The target is a UPF0758 family protein from Gammaproteobacteria: MSERYSEYFSPVTPITKDAFKTRPCSLPLSHPDFKRPLASEVKALRKILGFSQADLGRLAGKRVTSKGCSHVRKWETDENKSEHRSIDLGVWRMMLYCAGVCSIGDDLDFIYNH

The starting antibody Fv, numbered sequentially along its heavy (H:) and light (L:) chains, is: VH: EVQLEQSGAELMKPGASVKISCKATGYTFTSYYMEWIKQRPGHSLEWIGEIFLFRGKTYYNEKVKGKVTFTADASSNTAYMQLSSLTSEDSAVYYCARSGYGEHYWGQGTTLTVSS VL: DIELTQSPATLSVTPGDSVSLSCRASQSVENVLHWYQQKSHESPRLLIKYASTRDSGIPSRFSGSGSGTDFTLSINSVETEDFGVYFCQQTFKYPPTFGGGTKLDIK

In silico complex, binder last:
Amino acid sequence: MSERYSEYFSPVTPITKDAFKTRPCSLPLSHPDFKRPLASEVKALRKILGFSQADLGRLAGKRVTSKGCSHVRKWETDENKSEHRSIDLGVWRMMLYCAGVCSIGDDLDFIYNH
Amino acid sequence: EVQLEQSGAELMKPGASVKISCKATGYTFTSYYMEWIKQRPGHSLEWIGEIFLFRGKTYYNEKVKGKVTFTADASSNTAYMQLSSLTSEDSAVYYCARSGYGEHYWGQGTTLTVSS
Amino acid sequence: DIELTQSPATLSVTPGDSVSLSCRASQSVENVLHWYQQKSHESPRLLIKYASTRDSGIPSRFSGSGSGTDFTLSINSVETEDFGVYFCQQTFKYPPTFGGGTKLDIK
């Protein structure tokens, strides 16, 4: 198998709102092709929002201390590490709405079509 | 209806500074990006940068670093672009464009002419 | 920066002809590529977003295809209102960049 195949399949972490819109993690949660966001995608979208980890922790209703937010740090920890925790999908949808990737109207429209 | 209304044409001398405004009207409160695009006569469009109105976070094209400053006034839904140390290369039509939620709205353009 | 190369630079056609405009990216932009139309003395108008999705209100004679690095805007049966300059734009990576444009002229 040539290197050209792996180049076309290489997963690139989105760094723009437009690049996020095309990803499986931006699909409505009940969409059959939906995939949970990667830790790198959570971090990237937080940076698009201009949020600190503490800011995101407050949005998510998590405990925030002077050291930041441990929940957010764990969401952004590589999936291969034992500390990793999956982001609450409701919080993920809120981040997408805030960043202008999609709107709650998009989700409502999806519900009516299924 | 959403409209982006830009400030009027500017005739400036080299070395001066100018501030172009872009006012959004006819919309409900939501988060938006305001992008700025330059077009010199007979040339393609060039992205200058954007400001995310939610938090005032800015992104600049590296090519305009130090030349351009974005600001915004959330209470009036107005974004501003300031160009400093003007040269003839800054003569162009400047567009604002609002993006987010799959929406794209363009202002009418502001013509800047820099001549001695 | 991701360079977008449009060809041809100018395309002269008679109303009713069908045409294809090419945009090639210097590296993959996946499908995060958009097409704009600009008529003389007007601001750009979004036609196609994400390579193949028509924006609201855009006539069905406009269509887009491609992914990765090679993209095409097709106009089936050109109308007199379609003459102008067409730009592709990528917003996959910062900075967003535009192609040099294809001018569609009446023959």

Every structure and every effect on binding described here is computed, not measured.

Q: With the starting design as the parent, what do H:p.Glu50Asp, L:p.Phe92Ile and L:p.Lys93Pro do together?

A: The mutant is far less likely to bind, by the model, and cannot be placed reliably on the target. In the parent, L:Phe92 in CDR-L3 rests against target Val12 and Ala19, while L:Lys93 and H:Glu50 make only marginal contact. Losing the aromatic ring or constraining the loop with proline could hurt, but the edits cannot be judged separately.

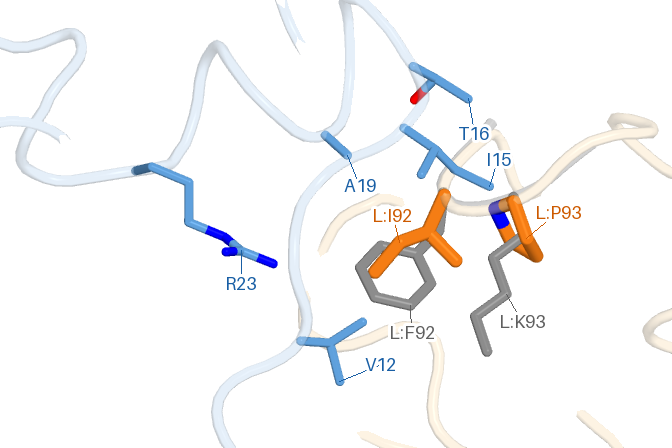
L:p.Phe92Ile and L:p.Lys93Pro are laid onto the parent's pose near target Val12, Thr16 and Ala19, with old side chains gray, new ones orange and target residues blue. Each close-up shows one of several predicted models, with close polar atoms joined by dashes; the discussion ignores those that don't recur across predictions.

Q: What does L:p.Val32Ala do in CDR-L1?

A: Predicted binding is much weaker. L:Val32 sits against Asp18 and Ala19 on a target helix, and with alanine no dependable complex emerges. The smaller side chain probably leaves a gap where the branched valine fits.

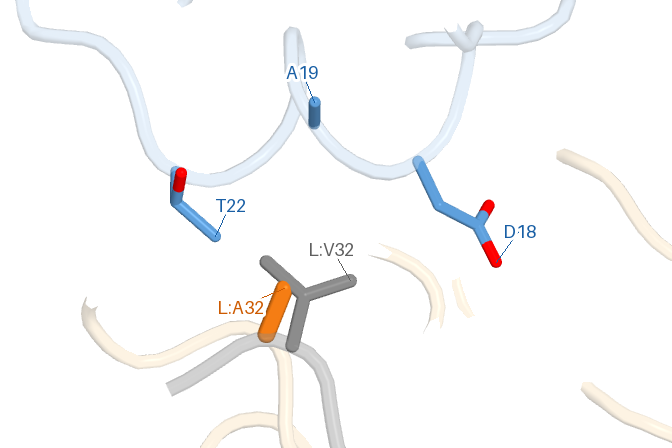
L:p.Val32Ala is shown beside target Asp18, Ala19 and Thr22.

Q: How does H:p.Tyr101Leu fare in CDR-H3?

A: It is predicted to bind more weakly. Leucine keeps the main-chain hydrogen bond with target Gly100 and still lies against Gly100, Cys102 and Ser103. It has no hydroxyl, however, so the bond to the backbone of target Tyr97 goes, and H:Tyr33 also loses its bond to the backbone of target Ala99. Hydrophobic bulk seems to do only part of tyrosine's job.

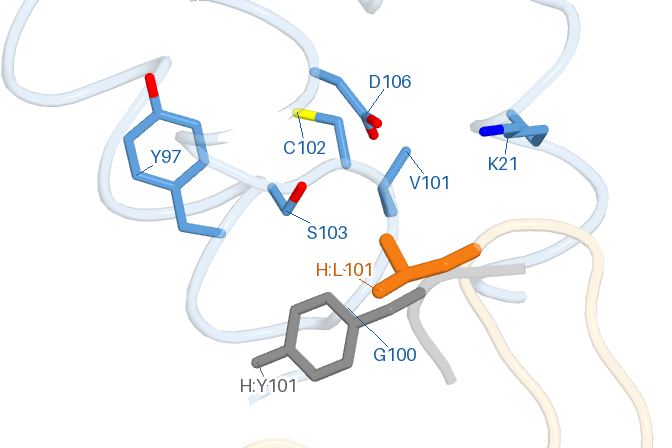
H:p.Tyr101Leu appears among target residues including Tyr97, Gly100, Cys102 and Ser103.

Q: What about L:p.Tyr50Arg in CDR-L2?

A: By the model, binding becomes much less likely. The parent's ring covers target Asp18, Lys21 and Thr22, whereas the mutant has no trustworthy placement. Arginine might in principle pair with Asp18, but it gives up the aromatic surface and may be repelled by Lys21.

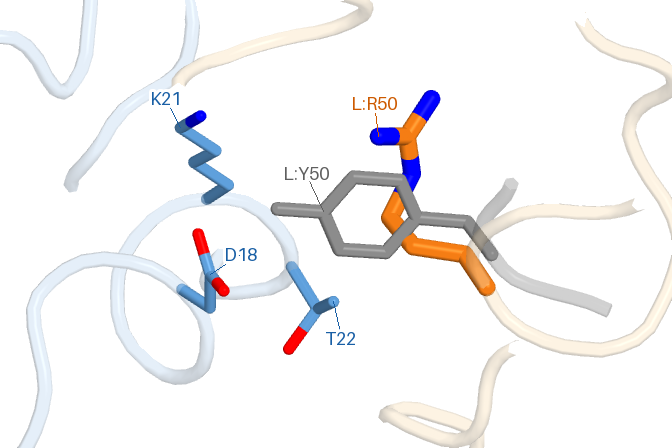
L:p.Tyr50Arg is drawn with target Asp18, Lys21 and Thr22.

Q: What follows from combining H:p.Ser99Ala, L:p.Val32Lys and L:p.Tyr94Asp?

A: This mutant is predicted to bind far more weakly, and its bound position is uncertain. Alanine removes the H:Ser99 hydroxyl, at a position that hydrogen-bonds to target Lys17. The other edits put charges where L:Val32 meets target Asp18 and Ala19 and where L:Tyr94 meets target Thr16. Any of them could be responsible.

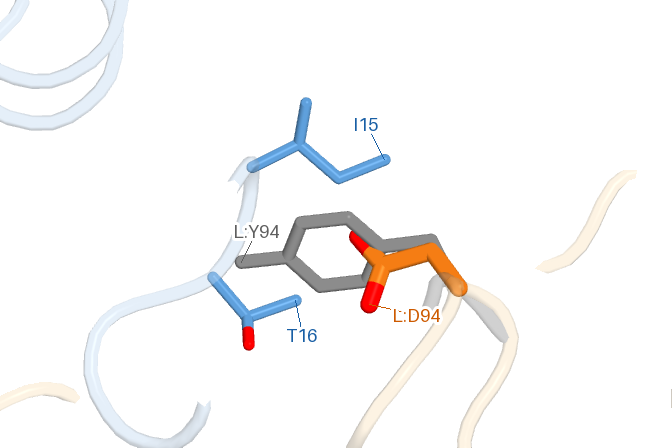
L:p.Tyr94Asp is overlaid on the parent's pose near target Ile15 and Thr16.

Q: What happens with H:p.Tyr101Val?

A: The model makes it less likely to bind. Valine merely grazes target Lys21, giving up tyrosine's hydrogen bonds and its fit against target Gly100, Cys102 and Ser103. Elsewhere, H:Tyr33 switches its hydrogen bond from the backbone of target Ala99 to that of Ile48, L:Tyr94 gains target Ile15, and L:Phe92 leaves target Val12. As with leucine, an aliphatic side chain appears a poor substitute for the long ring and its hydroxyl.

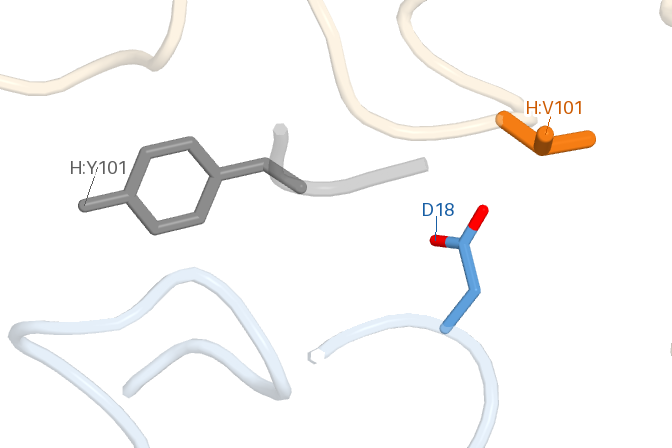
H:p.Tyr101Val is shown with target Asp18, the parent laid onto the mutant's pose.

Q: How do H:p.Phe54Arg, L:p.Asn31Thr and L:p.Lys93Gly fare together?

A: The mutant is predicted to bind more tightly and becomes the parent. In CDR-H2, H:Phe54 lies against target Phe51, while its arginine replacement only brushes target Cys98. L:Thr31 remains at the edge of target Thr22, and the faint contacts of L:93 move from target Val12 and Thr16 to Ile15 and Thr16. These contacts do not explain the gain, and no single edit can take the credit.

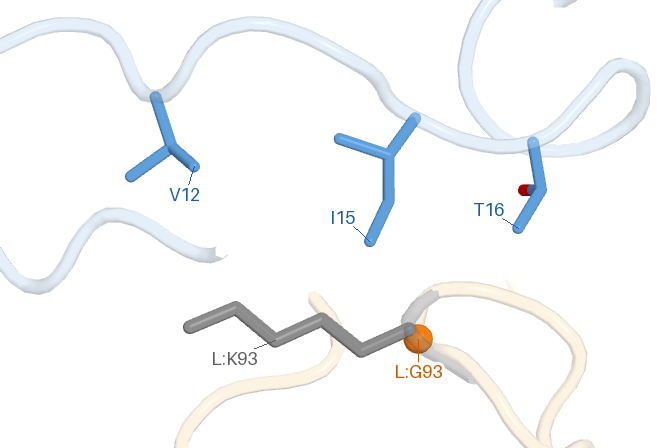
L:p.Lys93Gly is seen beside target Val12, Ile15 and Thr16.

Q: What is the effect of H:p.His104Tyr in CDR-H3?

A: Predicted binding tightens, and the edit is carried forward. Histidine scarcely reaches target Asp18, but tyrosine forms a hydrogen bond with it. The longer side chain plausibly brings a donor within range of the carboxylate.

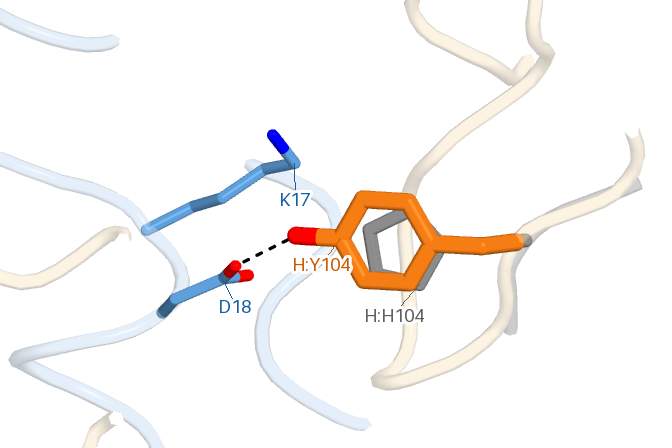
H:p.His104Tyr is shown with target Lys17 and Asp18.

Q: What does the charge reversal H:p.Lys57Glu do in CDR-H2?

A: It makes binding far less likely, by the model. In the parent, H:Lys57 hydrogen-bonds to the backbone of target Lys47 and leans on target Gly50. Glutamate keeps only the Gly50 contact, the binder shifts, and H:Tyr33 loses its hold on target Ala99. A carboxylate cannot donate a hydrogen bond to a backbone carbonyl, which may be why the interface slips.

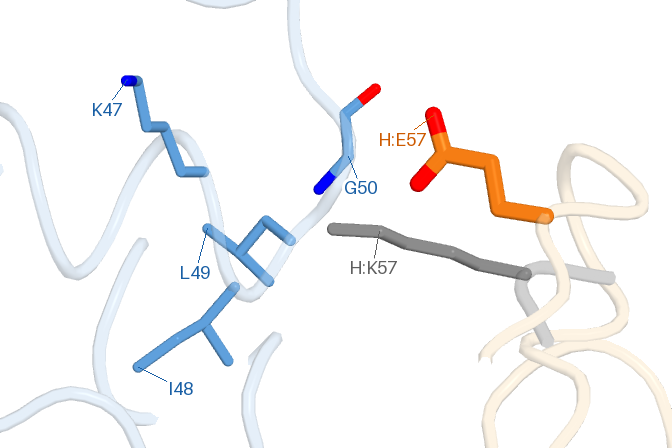
H:p.Lys57Glu appears next to target Lys47, Ile48, Leu49 and Gly50.

Q: And H:p.Phe52Tyr, in the same loop?

A: Predicted binding is about the same, so the parent stays. Phenylalanine rests on target Leu49, whereas tyrosine instead hydrogen-bonds to the backbone of target Cys98. H:Arg55 also loses a bond to the backbone of target Gly50. The gain and the losses seem to cancel.

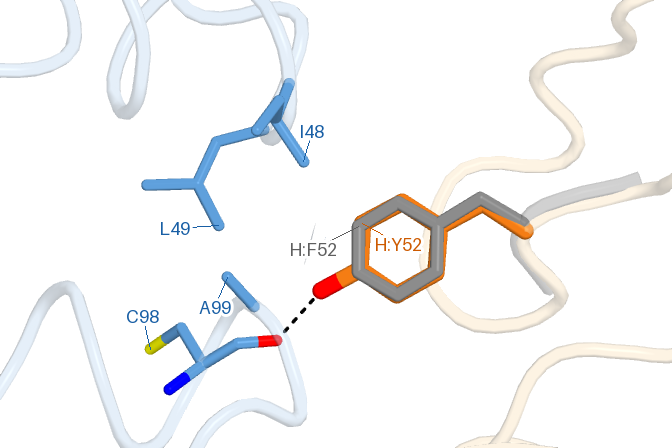
H:p.Phe52Tyr is drawn among target Ile48, Leu49, Cys98 and Ala99.

Q: What comes of H:p.Tyr101Val with L:p.Thr31Ile and L:p.Thr91Ile?

A: The mutant is predicted to bind much more weakly, with no reliable bound structure. Valine at H:101 is already unfavorable alone in an earlier parent. L:Thr91 in CDR-L3 nestles against target Asp18 and hydrogen-bonds to it, which an isoleucine side chain cannot do, while L:Thr31 only skims target Thr22. Losing a partner for Asp18 may add to the damage, though that edit is not tested alone.

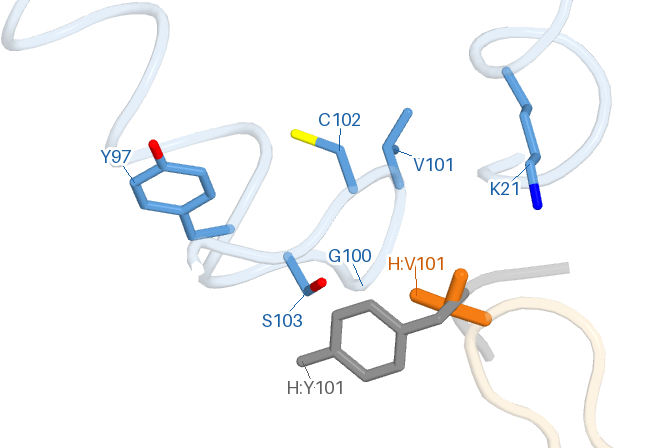
H:p.Tyr101Val is shown near target Lys21, Tyr97 and Gly100 through Ser103.

Q: How does H:p.Gly100Trp in CDR-H3 turn out?

A: Binding is less likely, by the model. The binder's glycine makes slight contact with target Lys17 and Gly100. Tryptophan presses against target Gly100, but H:Tyr33 loses target Ala99, and the parent's salt bridge from H:Glu35 to target Lys17 breaks. The large ring probably wedges neighboring contacts apart.

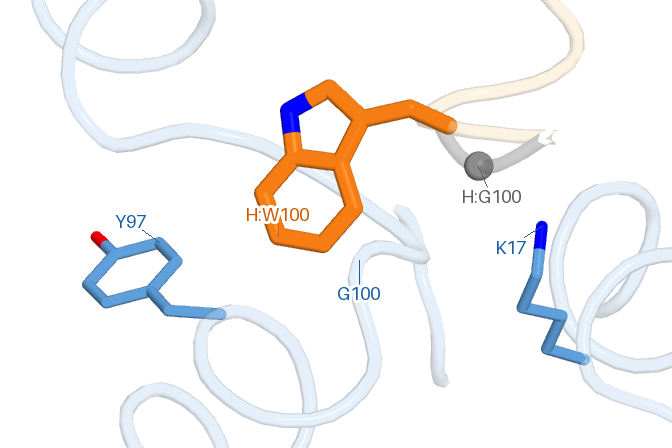
H:p.Gly100Trp is seen with target Lys17, Tyr97 and Gly100.

Q: What does H:p.Arg54Gly change in CDR-H2?

A: The prediction is for weaker binding. Arginine's slight contact with target Cys98 gives way to no lasting contact, and neighboring H:Arg55 loses its bond to the backbone of target Gly50. That bond also goes in H:p.Phe52Tyr at no net cost, so it may not be the whole explanation. Glycine could also loosen the loop.

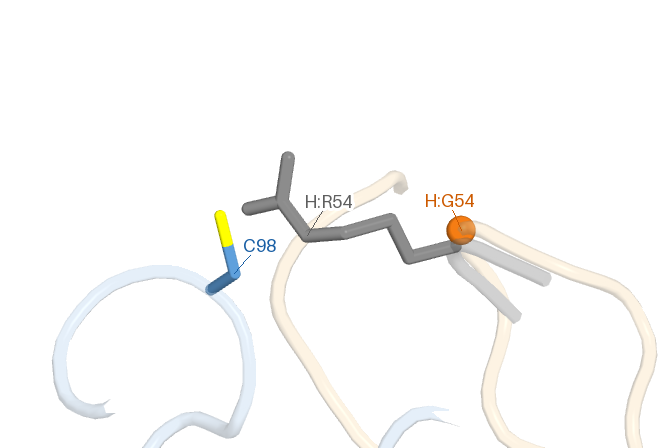
H:p.Arg54Gly is shown beside target Cys98.

Q: What happens when H:p.Ser99Arg, H:p.Tyr101Asp and L:p.Phe92Arg come together?

A: By the model, this mutant is much less likely to bind. H:Arg99 forms a salt bridge with target Asp18 but puts a positive charge beside target Lys17, serine's hydrogen-bond partner. H:Asp101 retains only glancing contact with target Gly100 and Ser103. L:Arg92 trades the ring's fit against target Val12 and Ala19 for bonds to the backbone of Pro11 and Thr13, close to the like-charged Arg23.

New contacts appear at target Arg4 and Tyr5, but the H:Glu35 salt bridge and the hold of H:Tyr33 on target Ala99 are lost. Repulsion and lost anchors probably outweigh the additions, although each edit's share is unknown.

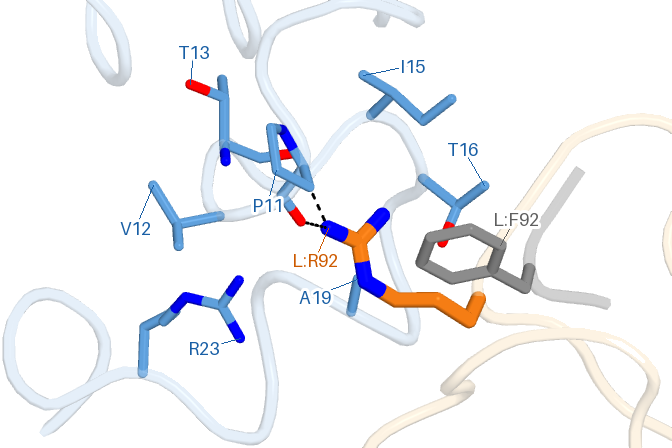
L:p.Phe92Arg appears with target residues including Pro11, Val12, Thr13, Ala19 and Arg23.

Q: What about H:p.Glu35Gln together with L:p.Gly93Leu and L:p.Tyr94Gly?

A: Binding is predicted to be far weaker, and the model settles on no convincing complex. Glutamine removes the charge that pairs H:Glu35 with target Lys17. In CDR-L3, glycine removes the ring lying over target Ile15 and Thr16, and leucine adds bulk at a position that hardly meets Thr16. Each is a plausible cause.

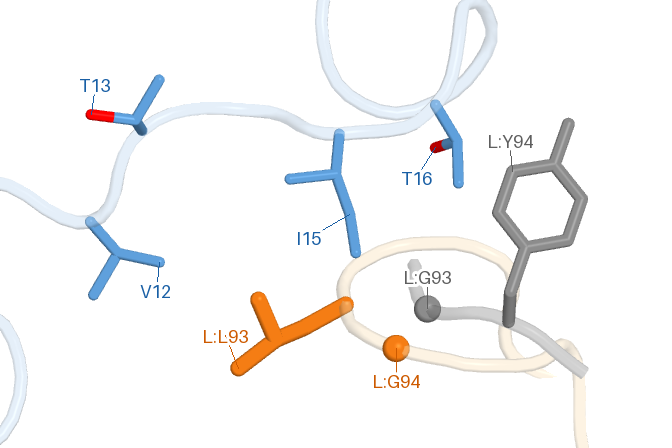
L:p.Tyr94Gly and L:p.Gly93Leu are drawn with target Val12, Thr13, Ile15 and Thr16.

Q: What does L:p.Pro96Leu do in CDR-L3?

A: The mutant is more likely to bind, by the model, and replaces the parent. Proline has no consistent contact with the target, and leucine only just reaches target Thr16. So small a contact explains little. Leucine may instead fill space better or let the loop settle differently.

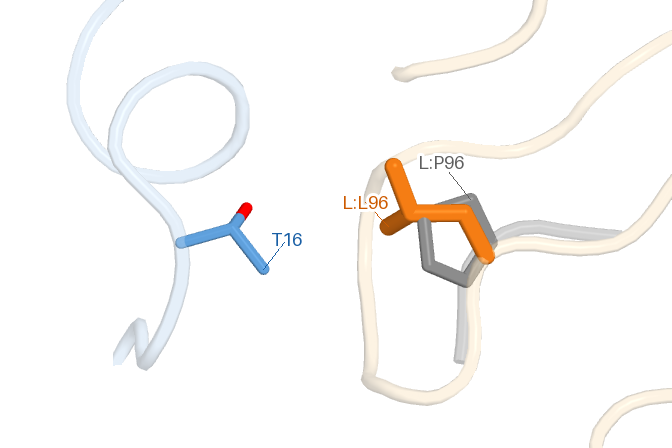
L:p.Pro96Leu is shown near target Thr16.

Q: How does H:p.Glu35Phe in CDR-H1 fare?

A: It is predicted to bind far more weakly and is not kept. The salt bridge with target Lys17 disappears, and phenylalanine finds no stable contact in return. H:Tyr33 also loses target Ala99, and H:Tyr101 loses its bond to the backbone of target Tyr97. Both the missing charge and the added bulk may unsettle the heavy-chain loops.

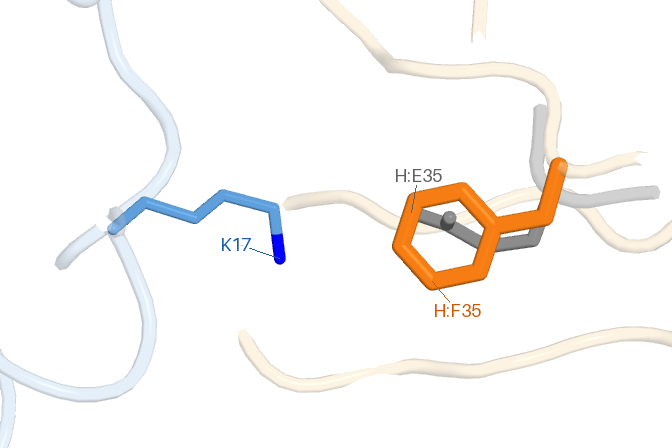
H:p.Glu35Phe is seen beside target Lys17.

Q: Which design is best overall?

A: It carries H:p.Phe54Arg, H:p.His104Tyr, L:p.Asn31Thr, L:p.Lys93Gly and L:p.Pro96Leu. It is predicted to bind far more tightly than the starting design, and its interface is modelled with confidence.

Its sequence is: VH: EVQLEQSGAELMKPGASVKISCKATGYTFTSYYMEWIKQRPGHSLEWIGEIFLRRGKTYYNEKVKGKVTFTADASSNTAYMQLSSLTSEDSAVYYCARSGYGEYYWGQGTTLTVSS VL: DIELTQSPATLSVTPGDSVSLSCRASQSVETVLHWYQQKSHESPRLLIKYASTRDSGIPSRFSGSGSGTDFTLSINSVETEDFGVYFCQQTFGYPLTFGGGTKLDIK

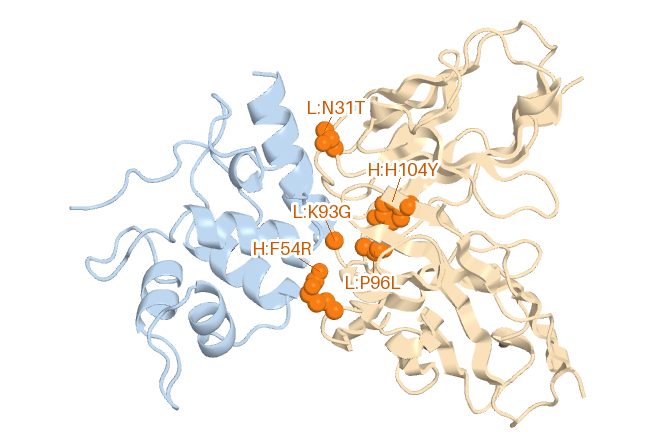
The whole final complex is shown with the target pale blue, the binder pale orange and the side chains that differ from the start as orange spheres.

Q: What does this target want from a binder?

A: The predictions favor matched polar partners for target Lys17 and Asp18. Lys17 takes an acid at H:35, a small hydroxyl side chain at H:99 and the ring of H:Tyr33. Asp18 takes hydrogen bonds from H:Tyr104, L:Tyr50 and L:Thr91. The target's exposed backbone suits donors with reach: H:Tyr101 for Tyr97, H:Tyr33 for Ala99 and H:Lys57 for Lys47.

Around these, the favored design has valine at L:32 and aromatic rings at L:50, L:92 and L:94, covering the target's surface between Val12 and Thr22. H:52 accepts phenylalanine or tyrosine, and leucine is preferred to proline at L:96. Salt bridges join H:Arg55 to target Asp55 and L:Glu30 to target Arg23, though no mutant tests them.

The predictions argue against shrinking L:Val32, replacing H:Tyr101 with an aliphatic residue, or putting large rings at H:35 or H:100. They also disfavor arginine at L:50, glutamate at H:57 and glycine at H:54. A new contact appears most useful when it leaves the existing hydrogen bonds and the salt bridge to target Lys17 in place.